# Changing a minibinder against a Nocardia recombinase family protein

A tyrosine with an accessible ring and backbone stood out among the arginines of the binding site on this target, a recombinase family protein from Nocardia.

The target sequence, possibly a single domain: MRCSDEALTVIIELYDAKWSYRRIAAVLNEKGLSTPAGTAPWNGAHVHRLVRTVGARETAAALGKPLVLNRR

The starting minibinder, 80 residues long: SELQDEIENFLFENFDDKFQAAAKKAKSAKELEKKLESIKKEAKAAAAKALGITSKSAFNILESAVESIAKQFVSDYINQ

Computed backbone of the complex, before any changes:
């Protein structure tokens, strides 16, 4: 299931800026953006799972901001 | 705090699969909480080792982060 284009863009930009999953989730909630399921506030696990999807990775790469996994 | 963020990222990167597997098997929120007890202990030990956590204040942050994440998984389970 796919989140809104706005939520995906926020995730890609902040992940590229090396924000933690927790902080990204907080921004999405502050903006009132829904999870893909539409039922719960974002948490760090939701962001972690989303950045690992093919769709998110393809979109990020197309924007020149590829999602580098395991950034630790 | 920066340490809390680092701990939480480590936990998501390394333990999300275990938390999700427990949630998939659990038949109630109470059962999930029981399954998470051993996973929380494993996660604390792994994070402490990987991140070099040795001070009391850093362990307190680790404890709080692990509990907070476990509560998030239980909450997600209830709201499915």
């Amino acid at each position: 299931m796919r989140c809104s284009d706005e939520a995906l863009t926020v995730i890609i930009e902040l992940y590229d800026a090396k924000w933690s999953y927790r902080r990204i989730a907080a921004v999405l909630n502050e903006k009132g953006l829904s999870t893909p399921a539409g039922t719960a506030p974002w948490n760090g696990a939701h962001v972690h799972r989303l950045v690992r999807t093919v769709g998110a990775r393809e979109t990020a790469a197309a924007l020149g901001k590829p999602l580098v996994l395991n950034r630790r | 705090s920066e340490l809390q963020d680092e701990i939480e990222n480590f936990l998501f990167e390394n333990f999300d699969d275990k938390f999700q597997a427990a949630a998939k098997k659990a038949k109630s929120a109470k059962e999930l909480e029981k399954k998470l007890e051993s996973i929380k202990k494993e996660a604390k030990a792994a994070a402490a080792k990987a991140l070099g956590i040795t001070s009391k204040s850093a362990f307190n942050i680790l404890e709080s982060a692990v509990e907070s994440i476990a509560k998030q998984f239980v909450s997600d389970y209830i709201n499915q």

Every structure, and every gain, loss or tie described here, was computed rather than measured.

At the start, the binder's first helix lay against target S20 to R23 and the target helix spanning G44 to R52. Its third helix touched target N43 and A45. Each variant was made from the best design up to that point, called the working design. All changes were to the binder.

## D5S+E8T+D76E

Binder D5 and E8 both formed salt bridges with target R22, while D76 grazed target N43 and H46. Predicted affinity was lower with D5S+E8T+D76E. The variant could not be placed reliably, but removing two acids beside an arginine was a plausible cause.

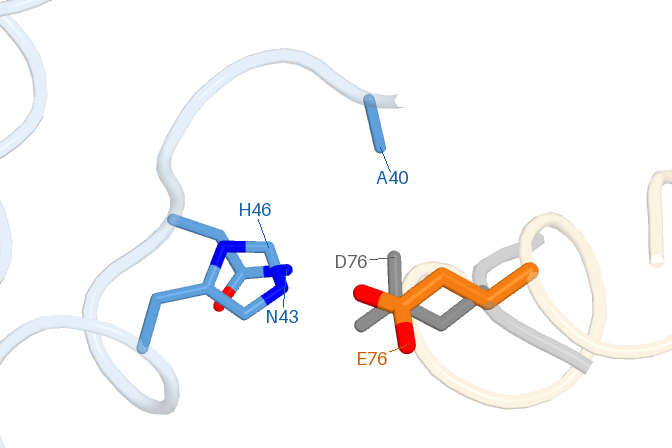
D76E overlaid on the earlier pose, with the old side chain gray, the new one orange and target A40, N43 and H46 blue. The close-ups each come from a single predicted structure, whose polar contacts are dashed; the text counts only contacts that most of the models share.

## E8A+N9M

E8A removed an acid paired with target R22, and N9M replaced an asparagine hydrogen-bonded to the backbone of target Y21. The pair was predicted to bind far worse, with no dependable model of the complex. Methionine probably could not satisfy that backbone, though the lost acid may also have mattered.

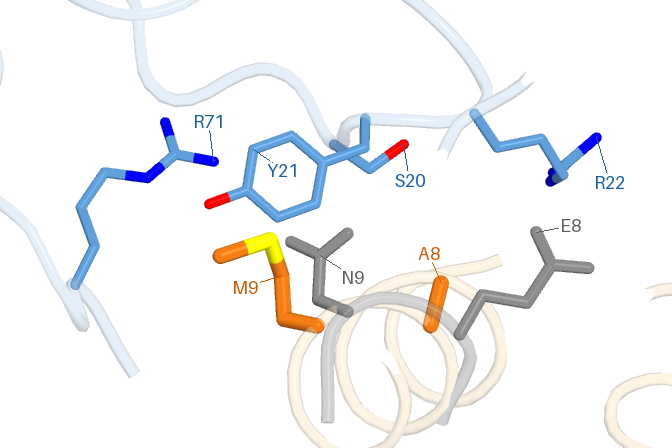
N9M and E8A overlaid on the earlier pose, beside target S20, Y21, R22 and R71.

## D16T+Q72N

Binder D16 rested on target H48 and paired with target R49, while Q72 touched target N43. D16T+Q72N was predicted to be tolerated, without a gain, and was not kept. T16 still met H48 and N72 still met N43, so the lost salt bridge appeared dispensable.

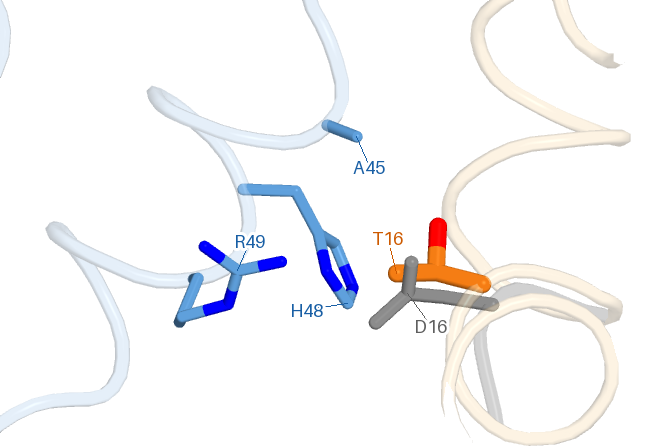
D16T with target A45, H48 and R49.

## N9D+Q72N

N9D put a charge where binder N9 met target S20 and Y21, and Q72N shortened the side chain on target N43. Predicted affinity was much higher, and this became the working design. D9 kept the hydrogen bond to the Y21 backbone and added salt bridges to target R71 and R72, while binder Q4 gained contact with target R22. Because N72 only brushed N43 and had been part of a neutral variant, the new acid was the likely source of the gain.

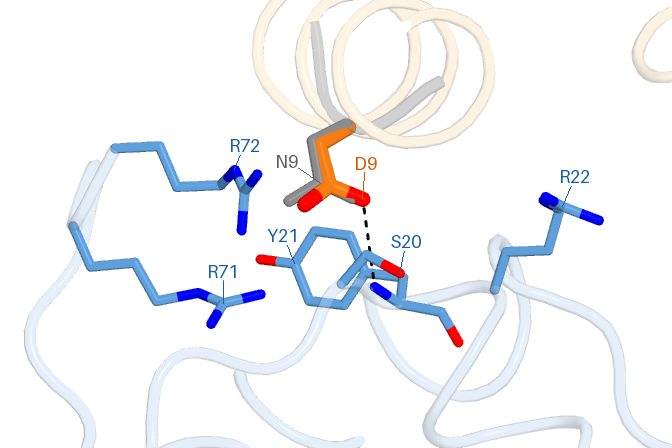
N9D with target S20, Y21, R22, R71 and R72.

## E6I+D9H

Binder E6 lay at the fringe of target R72, while D9 engaged target Y21, R71 and R72. E6I+D9H was predicted to be severely damaging and left the binding mode uncertain. Histidine, bulkier and without a negative charge, presumably suited the arginines poorly.

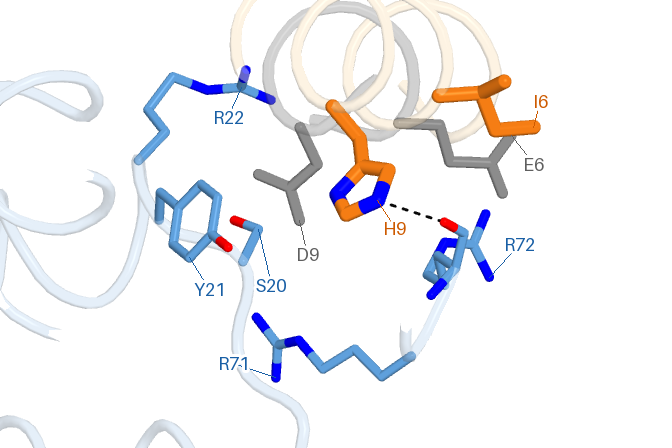
D9H and E6I near target Y21, R71 and R72.

## D5E+E13P+F73W

Binder D5 paired with target R22, E13 hydrogen-bonded to target Y21, and F73 skimmed target R49. With D5E+E13P+F73W, the design was predicted to bind much worse. No reliable complex emerged. Proline may have distorted the first helix here, or either larger side chain may have fitted badly.

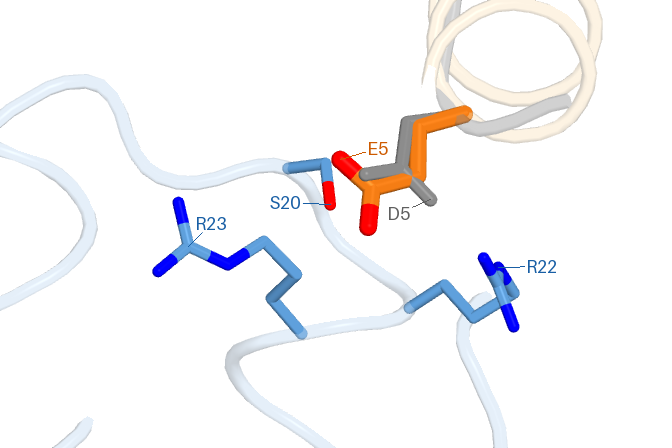
D5E overlaid on the earlier pose, beside target S20, R22 and R23.

## F12W+E13K+D16E

Binder F12 nestled among target Y21, G44, A45 and H48, flanked by binder E13 on Y21 and D16 on H48 and R49. Predicted affinity was far lower for F12W+E13K+D16E, and its position on the target was unresolved. Tryptophan may have overfilled the hollow, and lysine may have been repelled by the basic surface.

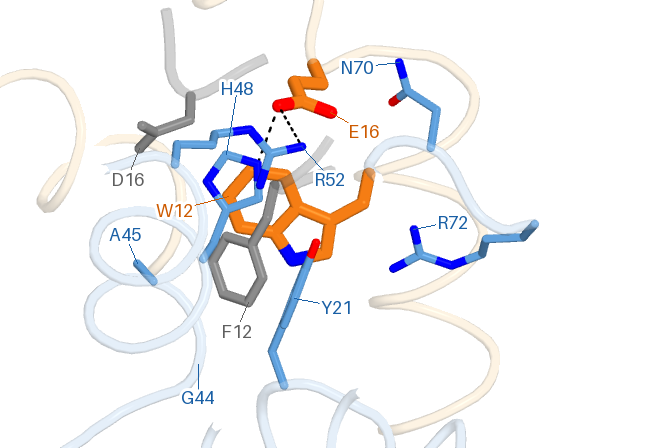
F12W and D16E near target Y21, G44, A45 and H48.

## Q4R+E37A+S75Q

Binder Q4 touched target R22, whereas E37 in the second helix and S75 in the third had no lasting target contact. Q4R+E37A+S75Q was predicted to be advantageous and was carried forward. R4 lay against R22 despite their like charges, and the other two still made no steady contact, so the contacts did not explain the gain.

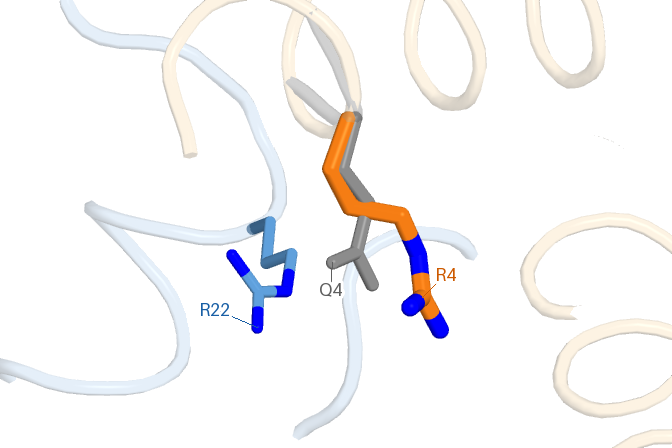
Q4R beside target R22.

## A23I+N79D

Neither binder A23, in the first helix, nor N79, in the terminal loop, touched the target consistently. The A23I+N79D variant was predicted to bind better and became the working design. D79 hydrogen-bonded to target T39 and H46, while binder D76 lost its bond to H46. Binder E13, N72 and F73 gained contacts with target N70, N43 and A45, respectively. A new polar anchor seemed the likeliest reason, although I23 could have helped from outside the interface.

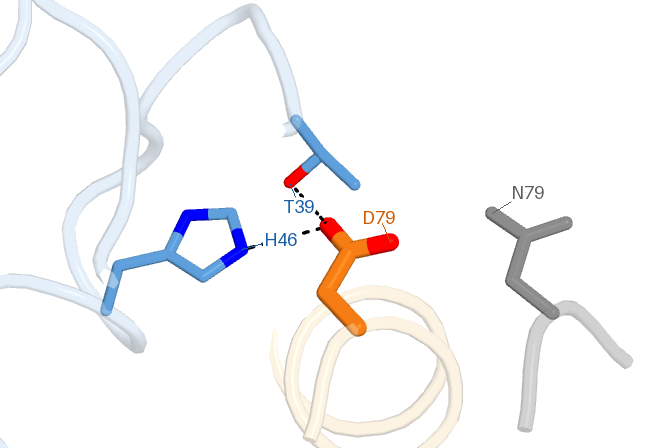
N79D with target T39 and H46, the old binder overlaid on the new pose.

## R4Q+D16A+F73M

Binder R4, D16 and F73 leaned on target R22, H48 and A45, respectively. R4Q+D16A+F73M left predicted affinity about the same and was not adopted. Q4 still touched R22, A16 and M73 made only faint contact, and binder D79 lost its hydrogen bond to target T39. None of the three replaced side chains appeared essential.

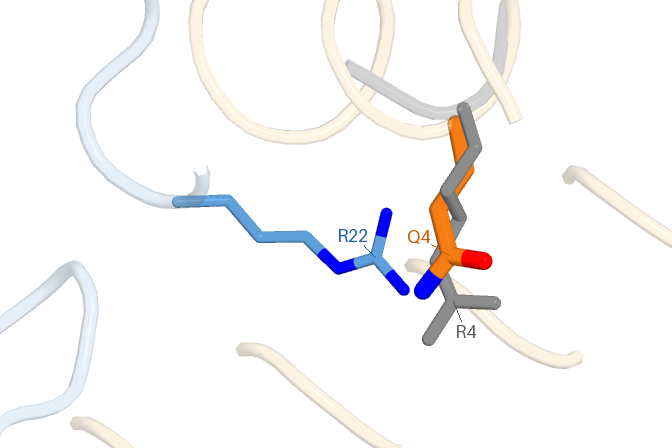
R4Q beside target R22.

## D9L+D76W

D9L+D76W replaced two binder acids, D9 paired with target R71 and R72, and D76 paired with target R49. The changes were predicted to be highly damaging, and no convincing complex was found. Leucine could make neither the salt bridges nor the hydrogen bond to target Y21, a likely cost, and tryptophan may have crowded target A45 and H46.

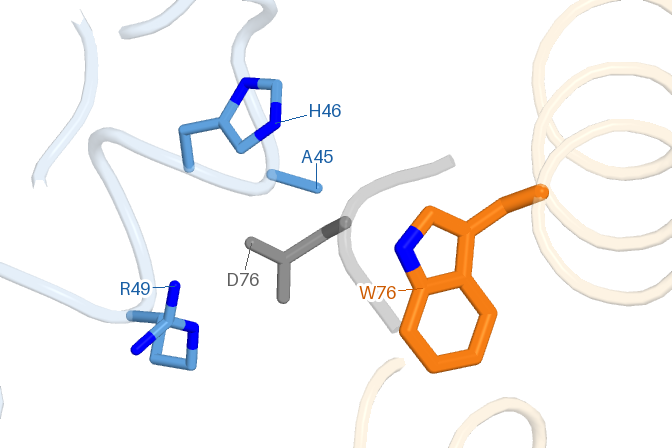
D76W overlaid on the earlier pose, beside target A45, H46 and R49.

## F12D+N72Q

Binder F12 filled the space between target Y21 and H48, and N72 made a backbone hydrogen bond with target N43. F12D+N72Q was predicted to bind far worse and had no trustworthy pose. Since the starting design had accommodated Q72, suspicion fell mainly on trading a well-packed ring for a small, charged group.

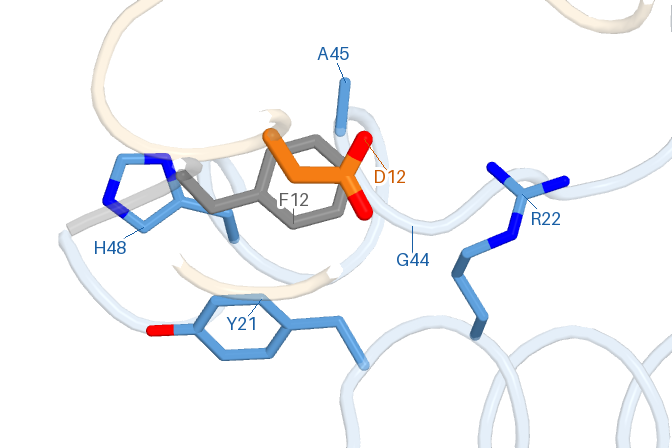
F12D among target Y21, G44, A45 and H48.

## Q20L+I69V+D76S

Binder Q20 and I69 had no steady target contacts at this stage, while D76 sat on target A45 and H46 and paired with R49. Predicted affinity was higher with Q20L+I69V+D76S, and all three changes entered the working design. S76 stayed on A45 and H46 and replaced the salt bridge with hydrogen bonds to R49. L20 and V69 stayed off the interface but might have adjusted the binder's own packing, so no single change could be credited.

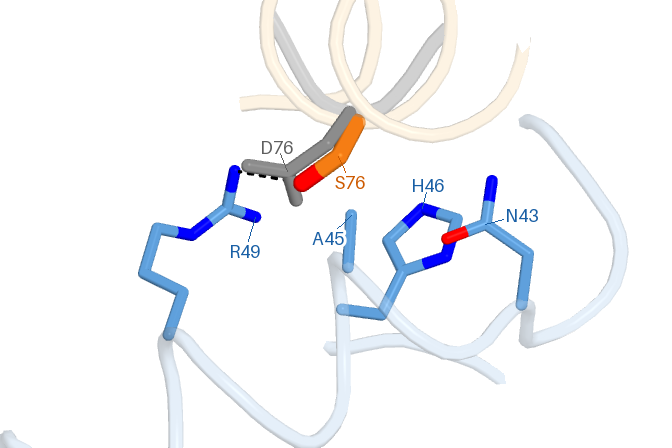
D76S with target N43, A45, H46 and R49.

## E13K+D16K+F73W

Binder E13 engaged target Y21 and R52, D16 hydrogen-bonded to target H48, and F73 touched target A45. E13K+D16K+F73W gave a much lower predicted affinity and no clear binding mode. Two charge reversals facing an arginine-rich surface probably caused repulsion, though the larger ring could have contributed.

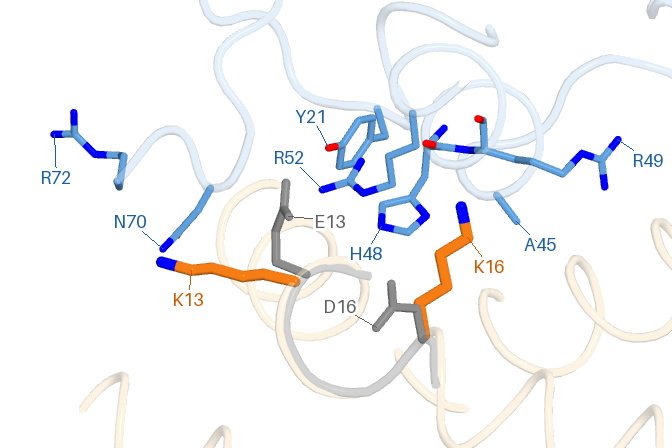
E13K and D16K overlaid on the earlier pose, near target Y21, H48, R49 and R52.

## K35R+S76D

Binder K35, in the second helix, had no regular target partner, and S76 hydrogen-bonded to target R49. K35R+S76D was predicted to bind about equally well, so the working design stood. D76 restored the salt bridge to R49, binder D9 regained one with target R72, and binder E13 bonded to the backbone of target N70. Serine and aspartate thus seemed comparable here, suggesting that D76S alone had not produced the earlier gain.

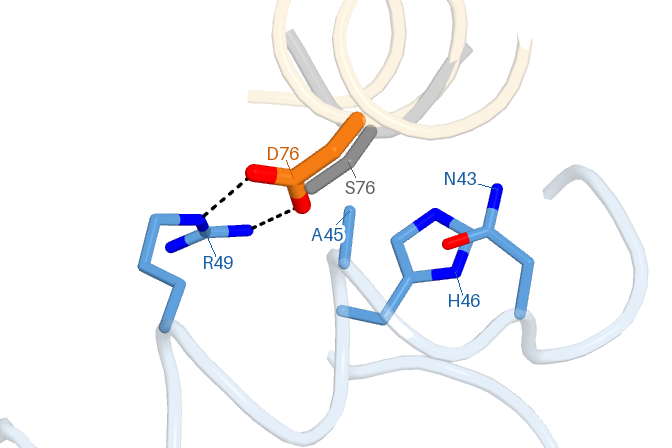
S76D with target N43, A45, H46 and R49.

## R4S+E13I+D16P

Along the first helix, R4 lay against target R22, E13 met target Y21 and R52, and D16 met target H48. R4S+E13I+D16P was predicted to be tolerated but offered no advantage and was set aside. S4 hydrogen-bonded to R22, P16 rested on H48, and I13 made only glancing contacts. Binder D5, S76 and Q80 also lost contacts. The acids at 13 and 16 appeared replaceable, although relief of repulsion at position 4 may have masked a cost.

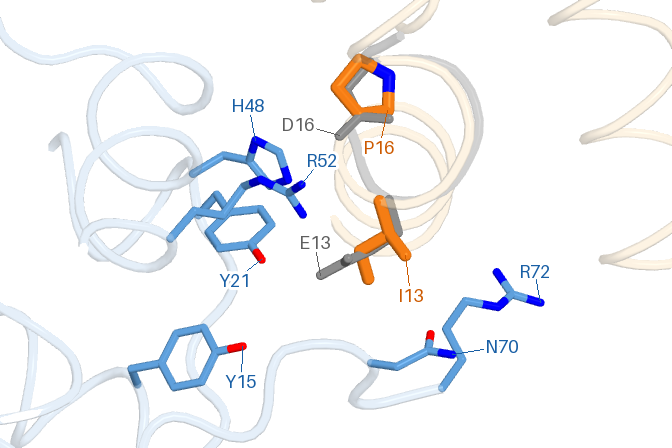
E13I and D16P near target Y21, H48, R52 and N70.

## E8V+S76H

By now binder E8 scarcely reached target R22, while S76 held target R49 through hydrogen bonds. E8V+S76H was predicted to be very damaging. V8 packed against R22 and H76 against target A45, H46 and R49, but the hydrogen bonds were gone. Binder D16 and L20 picked up R49 as Q80 lost it, and D5 left target R23. Position 76 probably needed a small polar partner for R49, though E8V may have shared the blame.

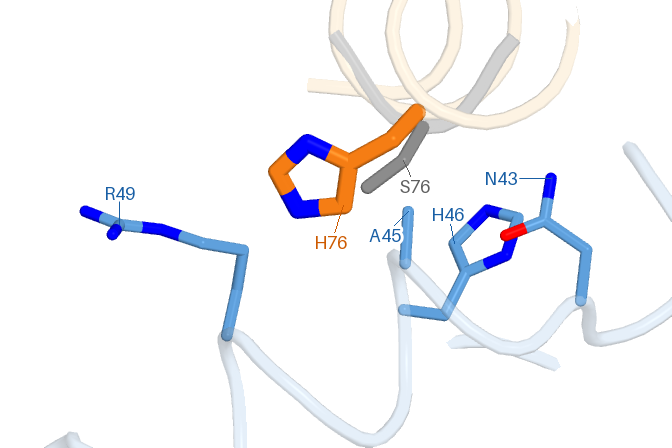
S76H with target N43, A45, H46 and R49.

## E13N+D79E

Binder E13 bonded to target Y21 and R52, and D79 to target T35, T39 and H46. Predicted affinity was essentially unchanged by E13N+D79E, which was not retained. N13 hydrogen-bonded to both Y21 and R52, and E79 kept T39 and H46 but not T35. The surviving bonds apparently sufficed, even with some packing lost nearby.

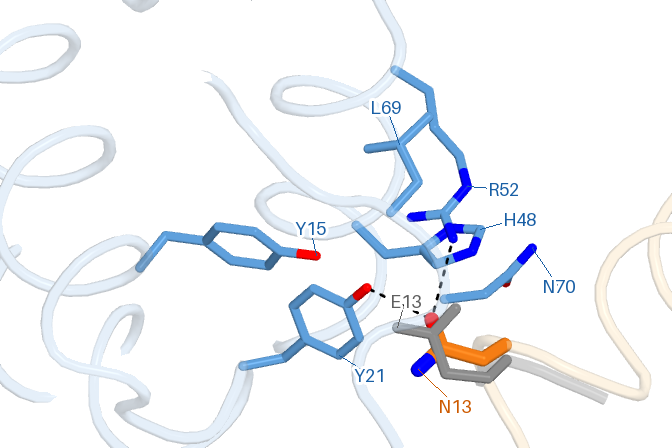
E13N near target Y21, H48, R52 and N70.

## N72H+F73R

In the third helix, N72 bonded to target N43 and F73 lay on target A45. The N72H+F73R variant was predicted to bind much worse. H72 touched N43 without the hydrogen bond, R73 came close to target R49, and binder S76 lost its bonds to that arginine. Repulsion at R49 was a likely contributor, and a regained salt bridge from binder D9 to target R72 did not compensate.

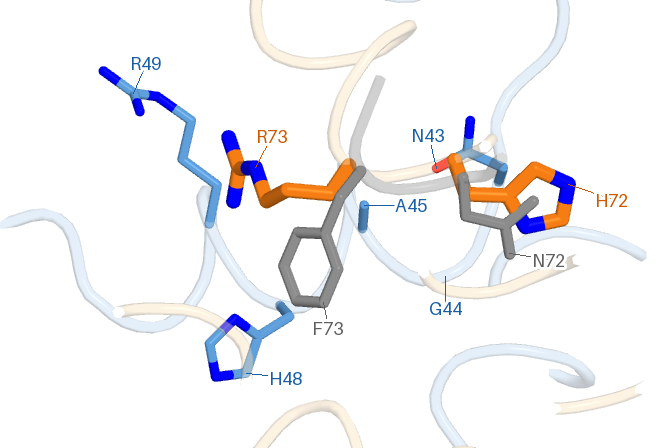
N72H and F73R near target N43, A45 and R49.

## The final design and what the target favored

The best design came from the Q20L+I69V+D76S variant and was predicted to bind far better than the start. In all, it carried Q4R+N9D+Q20L+A23I+E37A+I69V+Q72N+S75Q+D76S+N79D.

Its sequence: SELRDEIEDFLFENFDDKFLAAIKKAKSAKELEKKLASIKKEAKAAAAKALGITSKSAFNILESAVESVAKNFVQSYIDQ

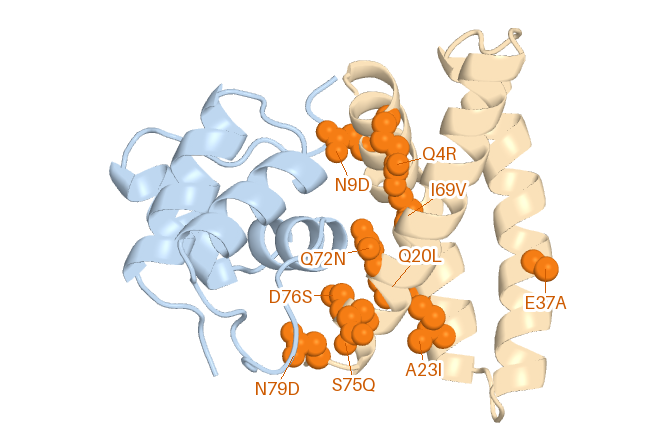
The whole final complex, with the target pale blue, the binder pale orange and side chains that differ from the start as orange spheres.

The predictions favored a first helix built around target Y21. Aspartate at binder position 9 had the strongest support, satisfying the Y21 backbone while pairing with target R71 and sometimes R72. Phenylalanine at 12 filled the hollow formed by target Y21, G44, A45 and H48, and aspartate at 5 paired with target R22. Every variant that altered binder D5, E8 or F12 fared worse, although always in company with other changes.

At the binder's other end, the predictions favored a small polar residue at 76, serine or aspartate, facing target R49, and an acid at 79 reaching target T39 and H46. Binder positions 4, 13 and 16 accepted several uncharged side chains, 72 accepted either amide, and 73 accepted phenylalanine or methionine.

The combinations predicted to be damaging suggested what to avoid: lysine at 13 and 16 or arginine at 73 against this basic surface, hydrophobic residues or histidine at 9, tryptophan or aspartate at 12, and bulky rings at 76.